# Designing a minibinder against CutA

The binder covers a mostly helical patch of the divalent-cation tolerance protein CutA, where polar and acidic side chains lie beside a cysteine, a leucine and a tryptophan. All structures and outcomes here come from computation, and none has been measured.

Target sequence: MTTPTEILIVWCNCPDHATATHLASGLVKEKLAACVNVLPAVESIYHWENRLENATEVPLMIKTTRANYCQLENWLQTHHPYTIAEIIATPVTAGLPAYLNWVRTATAENI

Starting binder, 72 residues: SRSSRSSRSRSRRERRREAEEFVRDIPKTIAYGLQNLAYRVEEEGWSPEEARAQLEIDAAHIARRIRRFLAQ

Backbone model:
């Protein structure tokens, strides 16, 4: 127990459901992600270009590996409509072994 | 009344459009990969060896996408 896993949860917000579905499908088809959850819309509040923005966004919760992260990031930058896309990762510190292994195998061809 | 043949014979225009999008997108992916790699070496302390290893992985991924596209 206690070693860092090579599984990551990557979060990415999209401007609408159509974009979210498109990106989610592309990530899975490219085997850059094992699974992508398209979540219910959220309200995003942030400063951008000296303005307080309030936007409705659709989050993606992406399950992938550290080995795929750089390729996943590059793919998202290419296909995401924002100039600066929100793409951040957190490590999975524990999980059901069979599920974590599935994530590894579902994305293994990219390496 | 028309057969499903017309839906099966997707137009040359559609295939050309898909090819044009693919050709447009691959260079962008490569450029972002290089920019992000350079940033990691300059700002996040990656060694030249780490950068080279990641470059090989990125290149293999691009090659596989191209092969998949050409195979349909």
């Amino acid at each position: 127990m206690t070693t860092p896993t090579e599984i990551l949860i990557v979060w990415c917000n999209c401007p609408d459901h159509a974009t979210a579905t498109h990106l989610a499908s592309g990530l899975v088809k490219e085997k850059l992600a094992a699974c992508v959850n398209v979540l219910p819309a959220v309200e995003s509040i942030y400063h951008w270009e000296n303005r307080l923005e309030n936007a409705t966004e659709v989050p993606l919760m992406i399950k992938t590996t550290r080995a795929n992260y750089c390729q996943l990031e590059n793919w998202l930058q290419t296909h995401h409509p924002y100039t600066i896309a929100e793409i951040i990762a957190t490590p999975v510190t524990a999980g059901l072994p069979a599920y974590l292994n599935w994530v590894r195998t579902a994305t293994a061809e990219n390496i | 009344s028309r057969s499903s043949r017309s839906s099966r014979s997707r137009s040359r225009r559609e295939r050309r459009r898909e090819a044009e999008e693919f050709v447009r997108d691959i260079p962008k992916t490569i450029a972002y990969g290089l920019q992000n790699l350079a940033y990691r070496v300059e700002e996040e302390g990656w060694s030249p060896e780490e950068a080279r290893a990641q470059l090989e992985i990125d290149a293999a991924h691009i090659a596989r996408r191209i092969r998949r596209f050409l195979a349909q």

Two binder helices face the patch. Swapped positions always belong to the binder, and the residues they touch belong to the target. Each step is compared with the best design so far, initially the starting one.

1. What follows from swapping D to N at position 25, K to R at 28 and G to S at 33, where D25 and K28 rest on target T78 and G33 grazes N74? The variant ranks lower and is dropped. It cannot be placed reliably on CutA, so contacts offer no explanation.

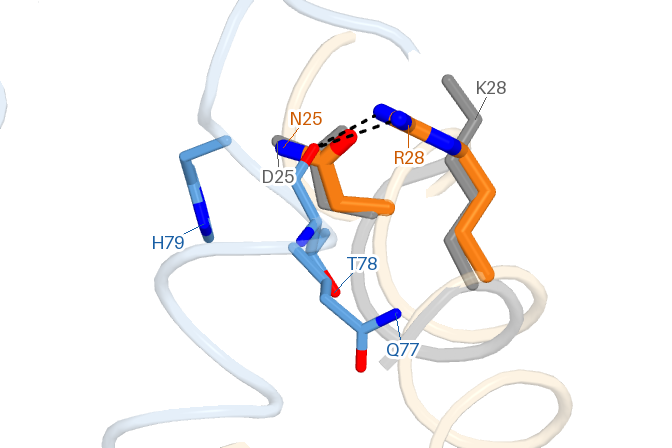
D to N at 25 and K to R at 28 near target Q77, T78 and H79, with old side chains gray, new ones orange and target residues blue. Here and below, any dashes link polar atoms that lie close in one sampled model; the discussion ignores those that don't recur across predictions.

2. Binder Y32 lies against target Q77 and T78, R40 forms a salt bridge with E73, and D58 skims C70, Q71 and N74. How do Y to L at position 32, R to Y at 40 and D to M at 58 fare? Predicted binding is sharply reduced, with no dependable arrangement of the complex. Losing the ring at 32 and the charge pair may both contribute.

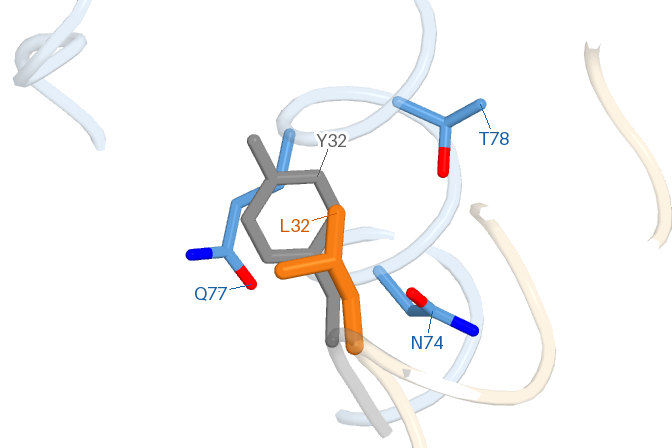
Y to L at 32, beside target N74, Q77 and T78.

3. Binder T29 touches target N74 and hydrogen-bonds to T78, while Q54 leans on C70. What about T to S at position 29 with Q to I at 54? The pair ranks far lower, and its placement is uncertain. Serine lacks threonine's methyl group and may pack less well, but neither swap is isolated.

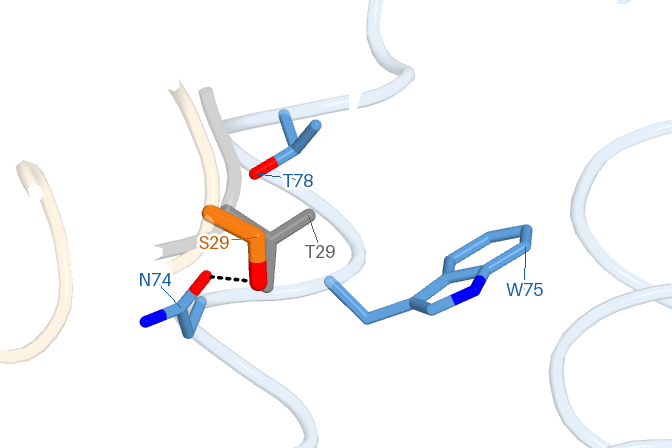
T to S at 29, with target N74, W75 and T78.

4. What happens with D to N at position 25, which rests on target T78, and I to R at 57, which brushes A67 and Q71? Predicted binding is essentially unchanged, so the starting design stays. N25 keeps T78 and adds a hydrogen bond to target H79, binder Q54 bonds to Q71, and R57 remains peripheral. Extra hydrogen bonds need not help, perhaps because they replace bonds to water.

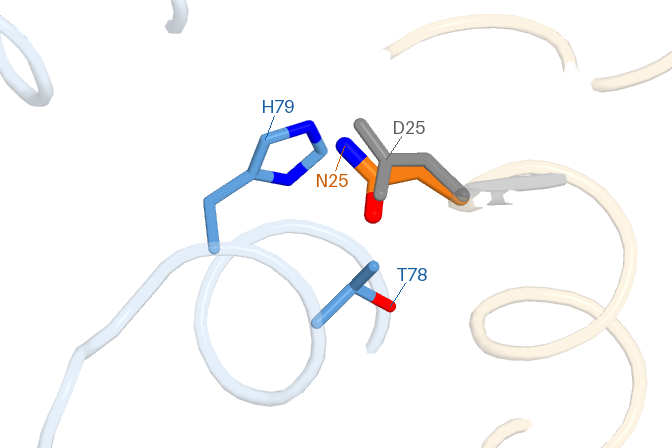
D to N at 25, next to target T78 and H79.

5. This step swaps K to H at position 28, Y to F at 32, R to V at 40 and I to A at 57. With the first two originally on target T78, R40 paired with E73 and I57 grazing A67 and Q71, what results? The design falls far down the ranking and has no reliable fit. Valine cannot form the salt bridge, one plausible cause among several.

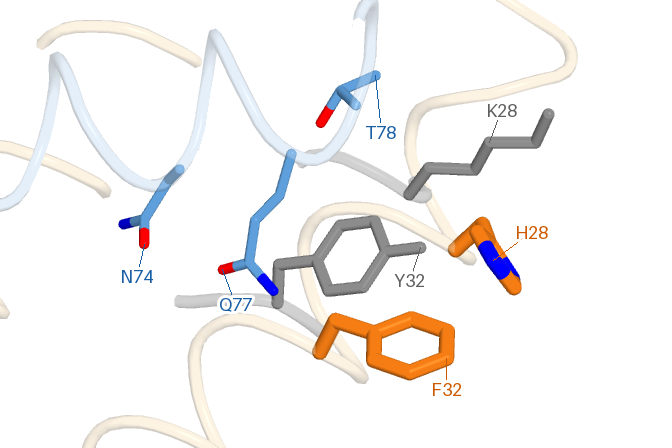
Y to F at 32 and K to H at 28, overlaid on the earlier pose near target N74, Q77 and T78.

6. How does the binder respond to T to M at position 29, R to L at 40 and D to Q at 58? The old residues respectively hydrogen-bond to target T78, pair with E73 and sit loosely by Q71. Predicted binding is greatly reduced, leaving new contacts unknown. Hydrophobic replacements at 29 and 40 may leave polar target groups without partners.

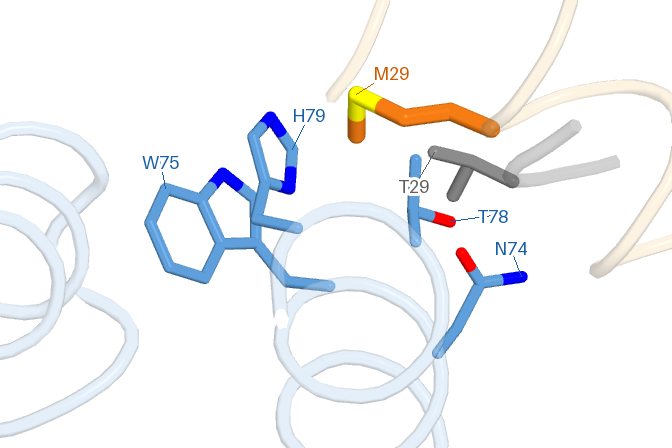
T to M at 29, among target N74, W75, T78 and H79.

7. Binder Y32 covers target Q77 and T78, and both R65 and R68 form salt bridges with E30. Where do Y to G at position 32, R to L at 65 and R to F at 68 rank? They come far below the starting design, without a settled position on CutA. Glycine probably loosens the helix, and neither arginine replacement can complement E30's charge.

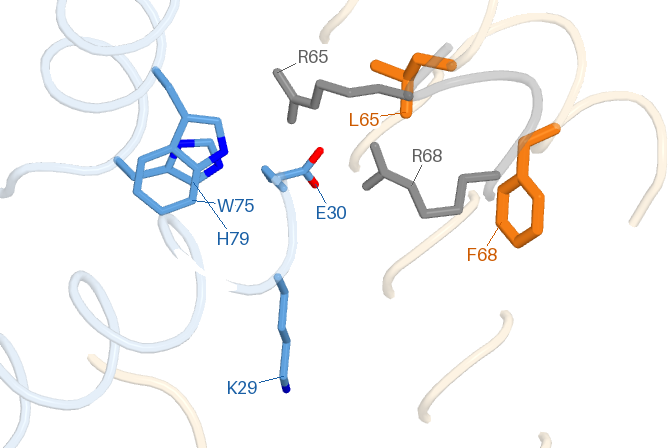
R to L at 65 and R to F at 68, overlaid on the earlier pose near target K29, E30, W75 and H79.

8. What comes of Y to E at position 32, G to I at 33, I to E at 57 and R to V at 65? Beforehand, Y32 meets target Q77 and T78, R65 pairs with E30, and the other two make only glancing contact. Predicted binding drops steeply, and no trustworthy complex emerges. Added negative charge may suit this glutamate-bearing surface poorly.

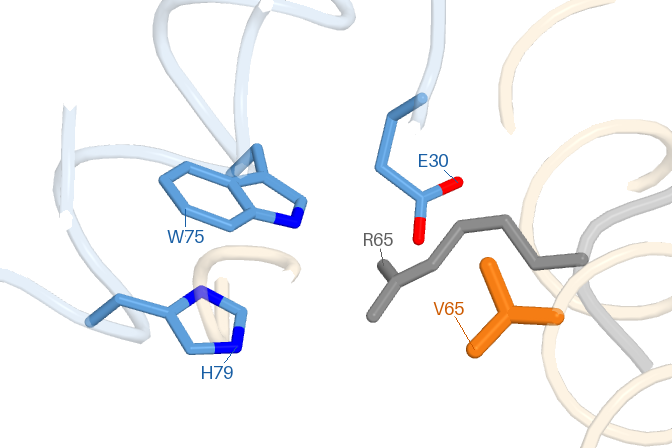
R to V at 65, overlaid on the earlier pose beside target E30, W75 and H79.

9. Binder D25 and Y32 share target T78, while R40 and R65 pair with E73 and E30. What is the effect of D to F at position 25, Y to F at 32, R to H at 40 and R to E at 65? The variant ranks much lower. Its contacts are unresolved, though glutamate at 65 would be expected to repel target E30.

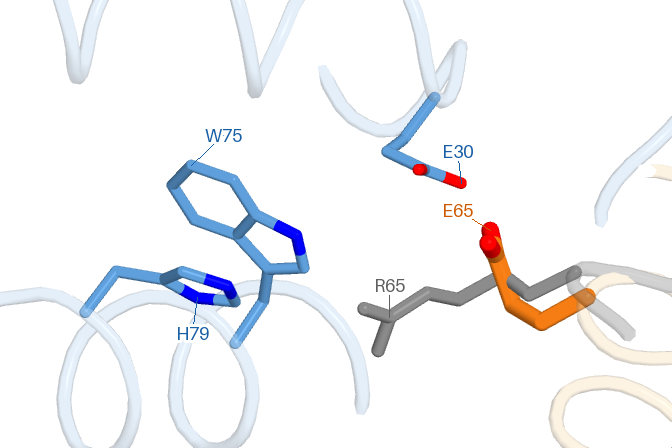
R to E at 65, overlaid on the earlier pose with target E30, W75 and H79.

10. Binder G33 just reaches target N74, and H61 sits against Q71. How do G to L at position 33 and H to S at 61 compare? Predicted binding is much weaker, and the docking is unclear. Leucine may crowd a space that suits glycine, or serine may be too short to replace histidine.

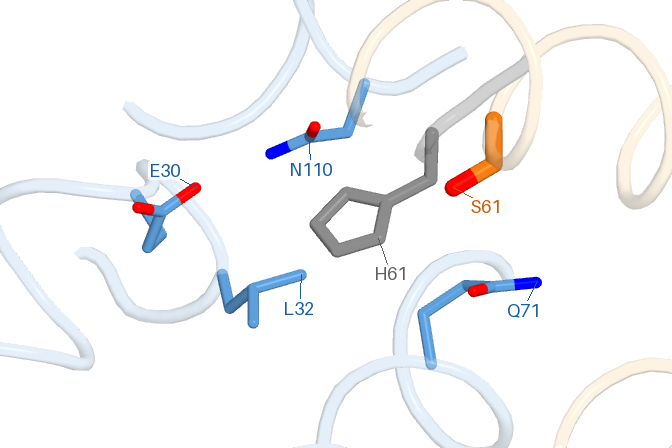
H to S at 61, near target E30, L32, Q71 and N110.

11. Binder K28 touches target T78, N36 hydrogen-bonds to E73, N74 and Q77, and R65 pairs with E30. What follows K to R at position 28, N to S at 36 and R to W at 65? The design ranks far lower, with no credible placement. Serine probably cannot span asparagine's partners, and tryptophan offers E30 no charge.

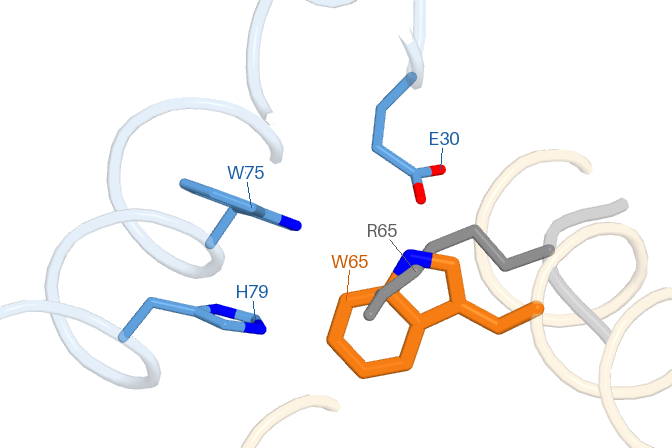
R to W at 65, beside target E30, W75 and H79.

12. What happens with R to S at position 5, D to N at 25, T to Q at 29 and I to R at 57? R5 lies in a loop without lasting target contact, D25 and T29 meet target T78, and I57 brushes A67 and Q71. Predicted binding is improved, making this the best design so far. Q29 lies across target N74, W75 and T78, keeping the backbone hydrogen bond to T78, and R57 bonds to A67's backbone. Binder R65 also reaches W75, while K28 eases off T78. Since the swaps at 25 and 57 are neutral together in step 4, glutamine's longer polar reach is a likely contributor, although it is not separated from S5.

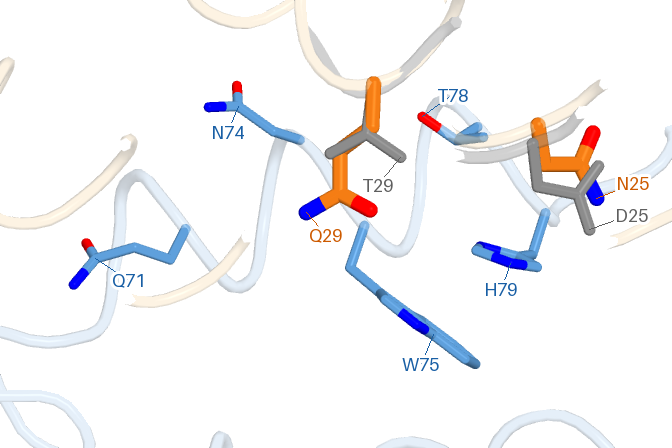
T to Q at 29 and D to N at 25, with target Q71, N74, W75, T78 and H79.

13. Binder R57 now bonds to target A67, H61 meets E30, L32 and Q71, and D58 and R64 make faint contact. How do R to P at position 57, D to E at 58, H to Y at 61 and R to M at 64 fare? The modelled interface deteriorates severely, and the swaps are discarded. Y61 keeps histidine's partners and E58 bonds to target N74, but the bond to A67 disappears, as do Q54's bond to Q71 and R65's contact with W75. Proline, which disrupts helices, is a likely culprit.

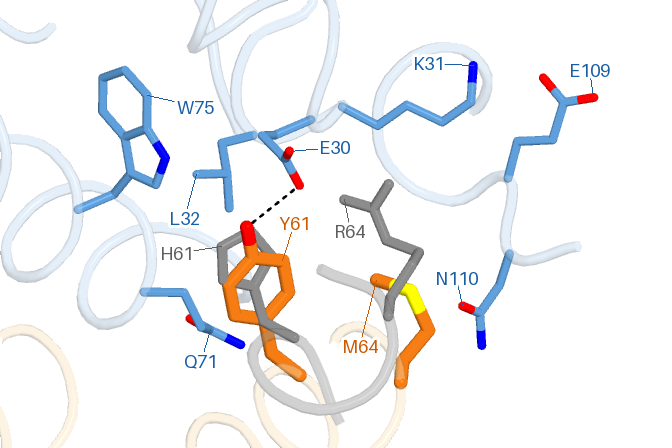
H to Y at 61 and R to M at 64, near target E30, L32, Q71, E109 and N110.

14. What about K to P at position 28, N to P at 36 and R to M at 65? K28 grazes target T78, N36 bonds to E73, N74 and Q77, and R65 engages E30 and W75. This variant ranks far lower and cannot be positioned with confidence. Two prolines probably distort the first helix, and methionine cannot make a salt bridge.

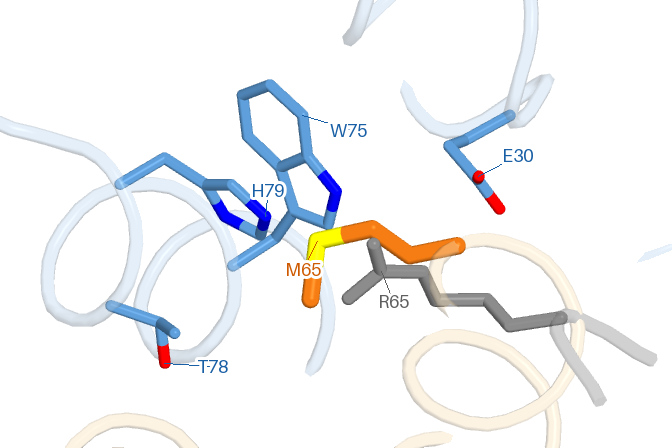
R to M at 65, overlaid on the earlier pose near target E30, W75, T78 and H79.

15. Binder Q54 rests on target C70 and bonds to Q71, while D58 skims C70, Q71 and N74. What results from Q to V at position 54 and D to N at 58? The modelled interface improves, and both swaps carry forward. V54 retains the C70 contact, and N58 hydrogen-bonds to Q71 and N74. Valine plausibly suits the nonpolar cysteine, and asparagine can donate hydrogen bonds where aspartate cannot, but the credit cannot be divided.

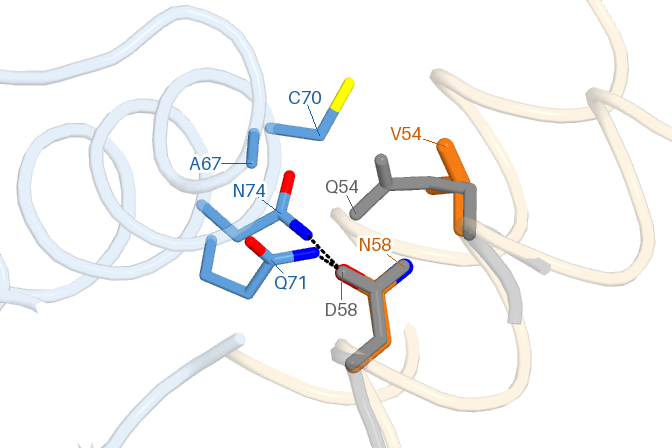
Q to V at 54 and D to N at 58, facing target A67, C70, Q71 and N74.

16. With binder N25 against target T78 and N36 bonded to E73, N74 and Q77, what do N to E at position 25 and N to M at 36 do? They reduce predicted binding heavily and are dropped. The complex is too uncertain to read, but methionine's side chain would not be expected to preserve the hydrogen bonds at 36.

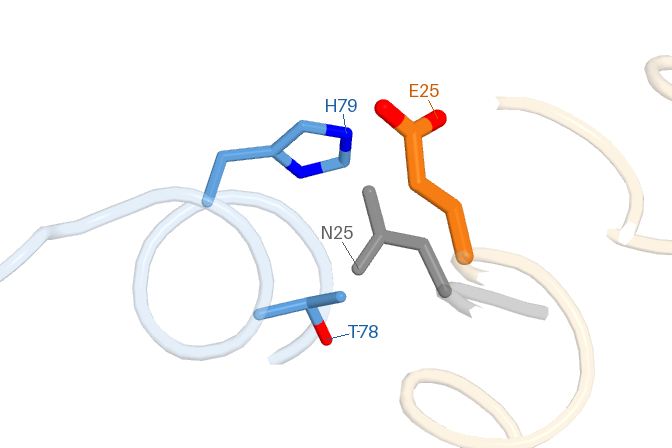
N to E at 25, beside target T78 and H79.

17. How does the design respond to P to A at position 27, Q to A at 35 and E to R at 42, all first-helix sites without persistent target contact? It ranks higher and becomes the best design so far. The new residues also stay off the target. Elsewhere, binder R57 and H61 gain packing against A67 and W75, while N25 loses its T78 contact, Q29 its backbone bond to T78 and N58 its bond to Q71. These mixed shifts do not explain the gain, which may reflect a steadier helix with alanine replacing proline.

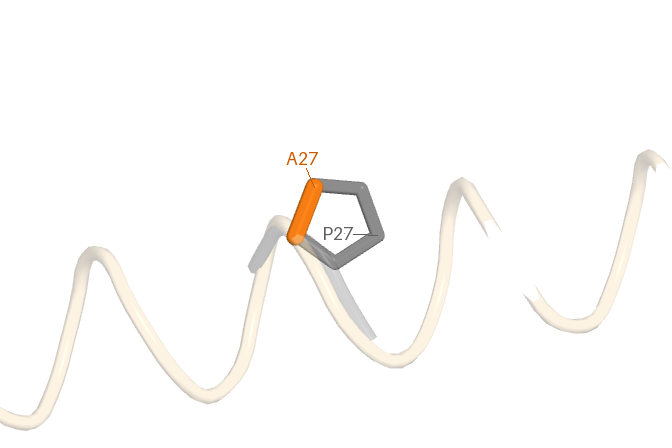
P to A at 27, with no target residue near enough to draw.

18. Binder R40 pairs with target E73, and V54 touches C70. Where do R to A at position 40 and V to M at 54 leave the design? Its modelled interface deteriorates greatly, so neither is kept. M54 still meets C70, but A40 loses touch with the target. Binder R57 and H61 slip off Q71, although N58 regains its bond there and N25 settles against H79. The missing salt bridge is the likeliest cause, with methionine's bulk another possibility.

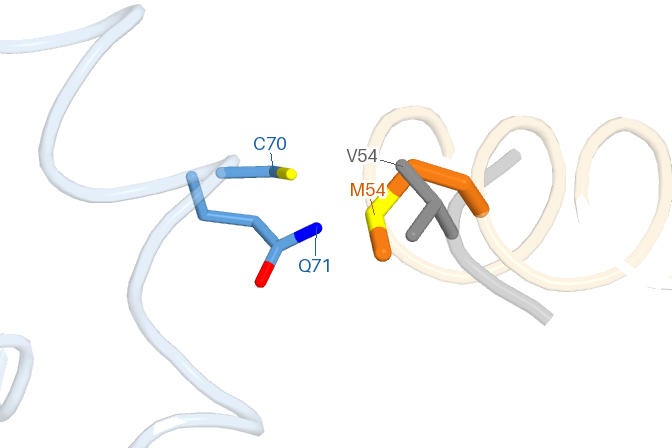
V to M at 54, next to target C70 and Q71.

The best design overall comes from step 17. It combines the swaps of steps 12, 15 and 17 and ranks far higher than the start.

Final sequence: SRSSSSSRSRSRRERRREAEEFVRNIAKQIAYGLANLAYRVREEGWSPEEARAVLERNAAHIARRIRRFLAQ

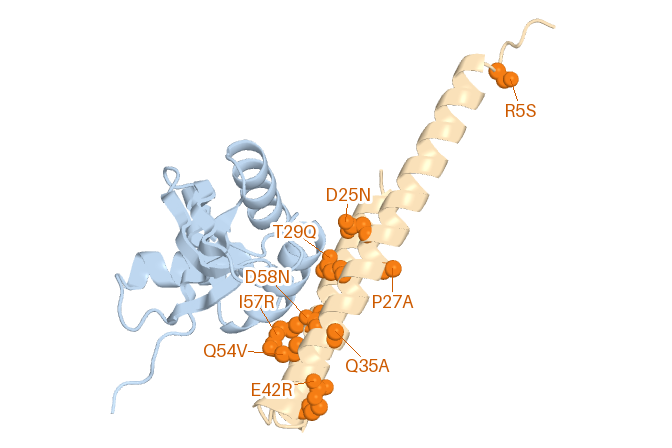
The whole final complex, with the target pale blue, the binder pale orange and side chains that differ from the start as orange spheres.

The predictions favor a binder that meets CutA's glutamates with positive charge: R40 for target E73, and R65 and R68 for E30. Along the first helix, they favor amides and an aromatic ring. N36 bonds to target E73, N74 and Q77, Q29 spans N74, W75 and T78, and Y32 covers Q77 and T78, with N25 bonding to H79 and K28 to T78's backbone.

On the second helix, the favored set is a compact, nonpolar V54 on target C70, a long R57 reaching A67's backbone, a neutral N58 bonding to N74, and H61 bonding to E30 amid L32, Q71 and W75.

The predictions argue against helical prolines, larger residues at binder G33, and replacing Y32, N36 or the salt-bridging arginines. Each of these changes appears only alongside other swaps, so the cautions are inferences from combinations.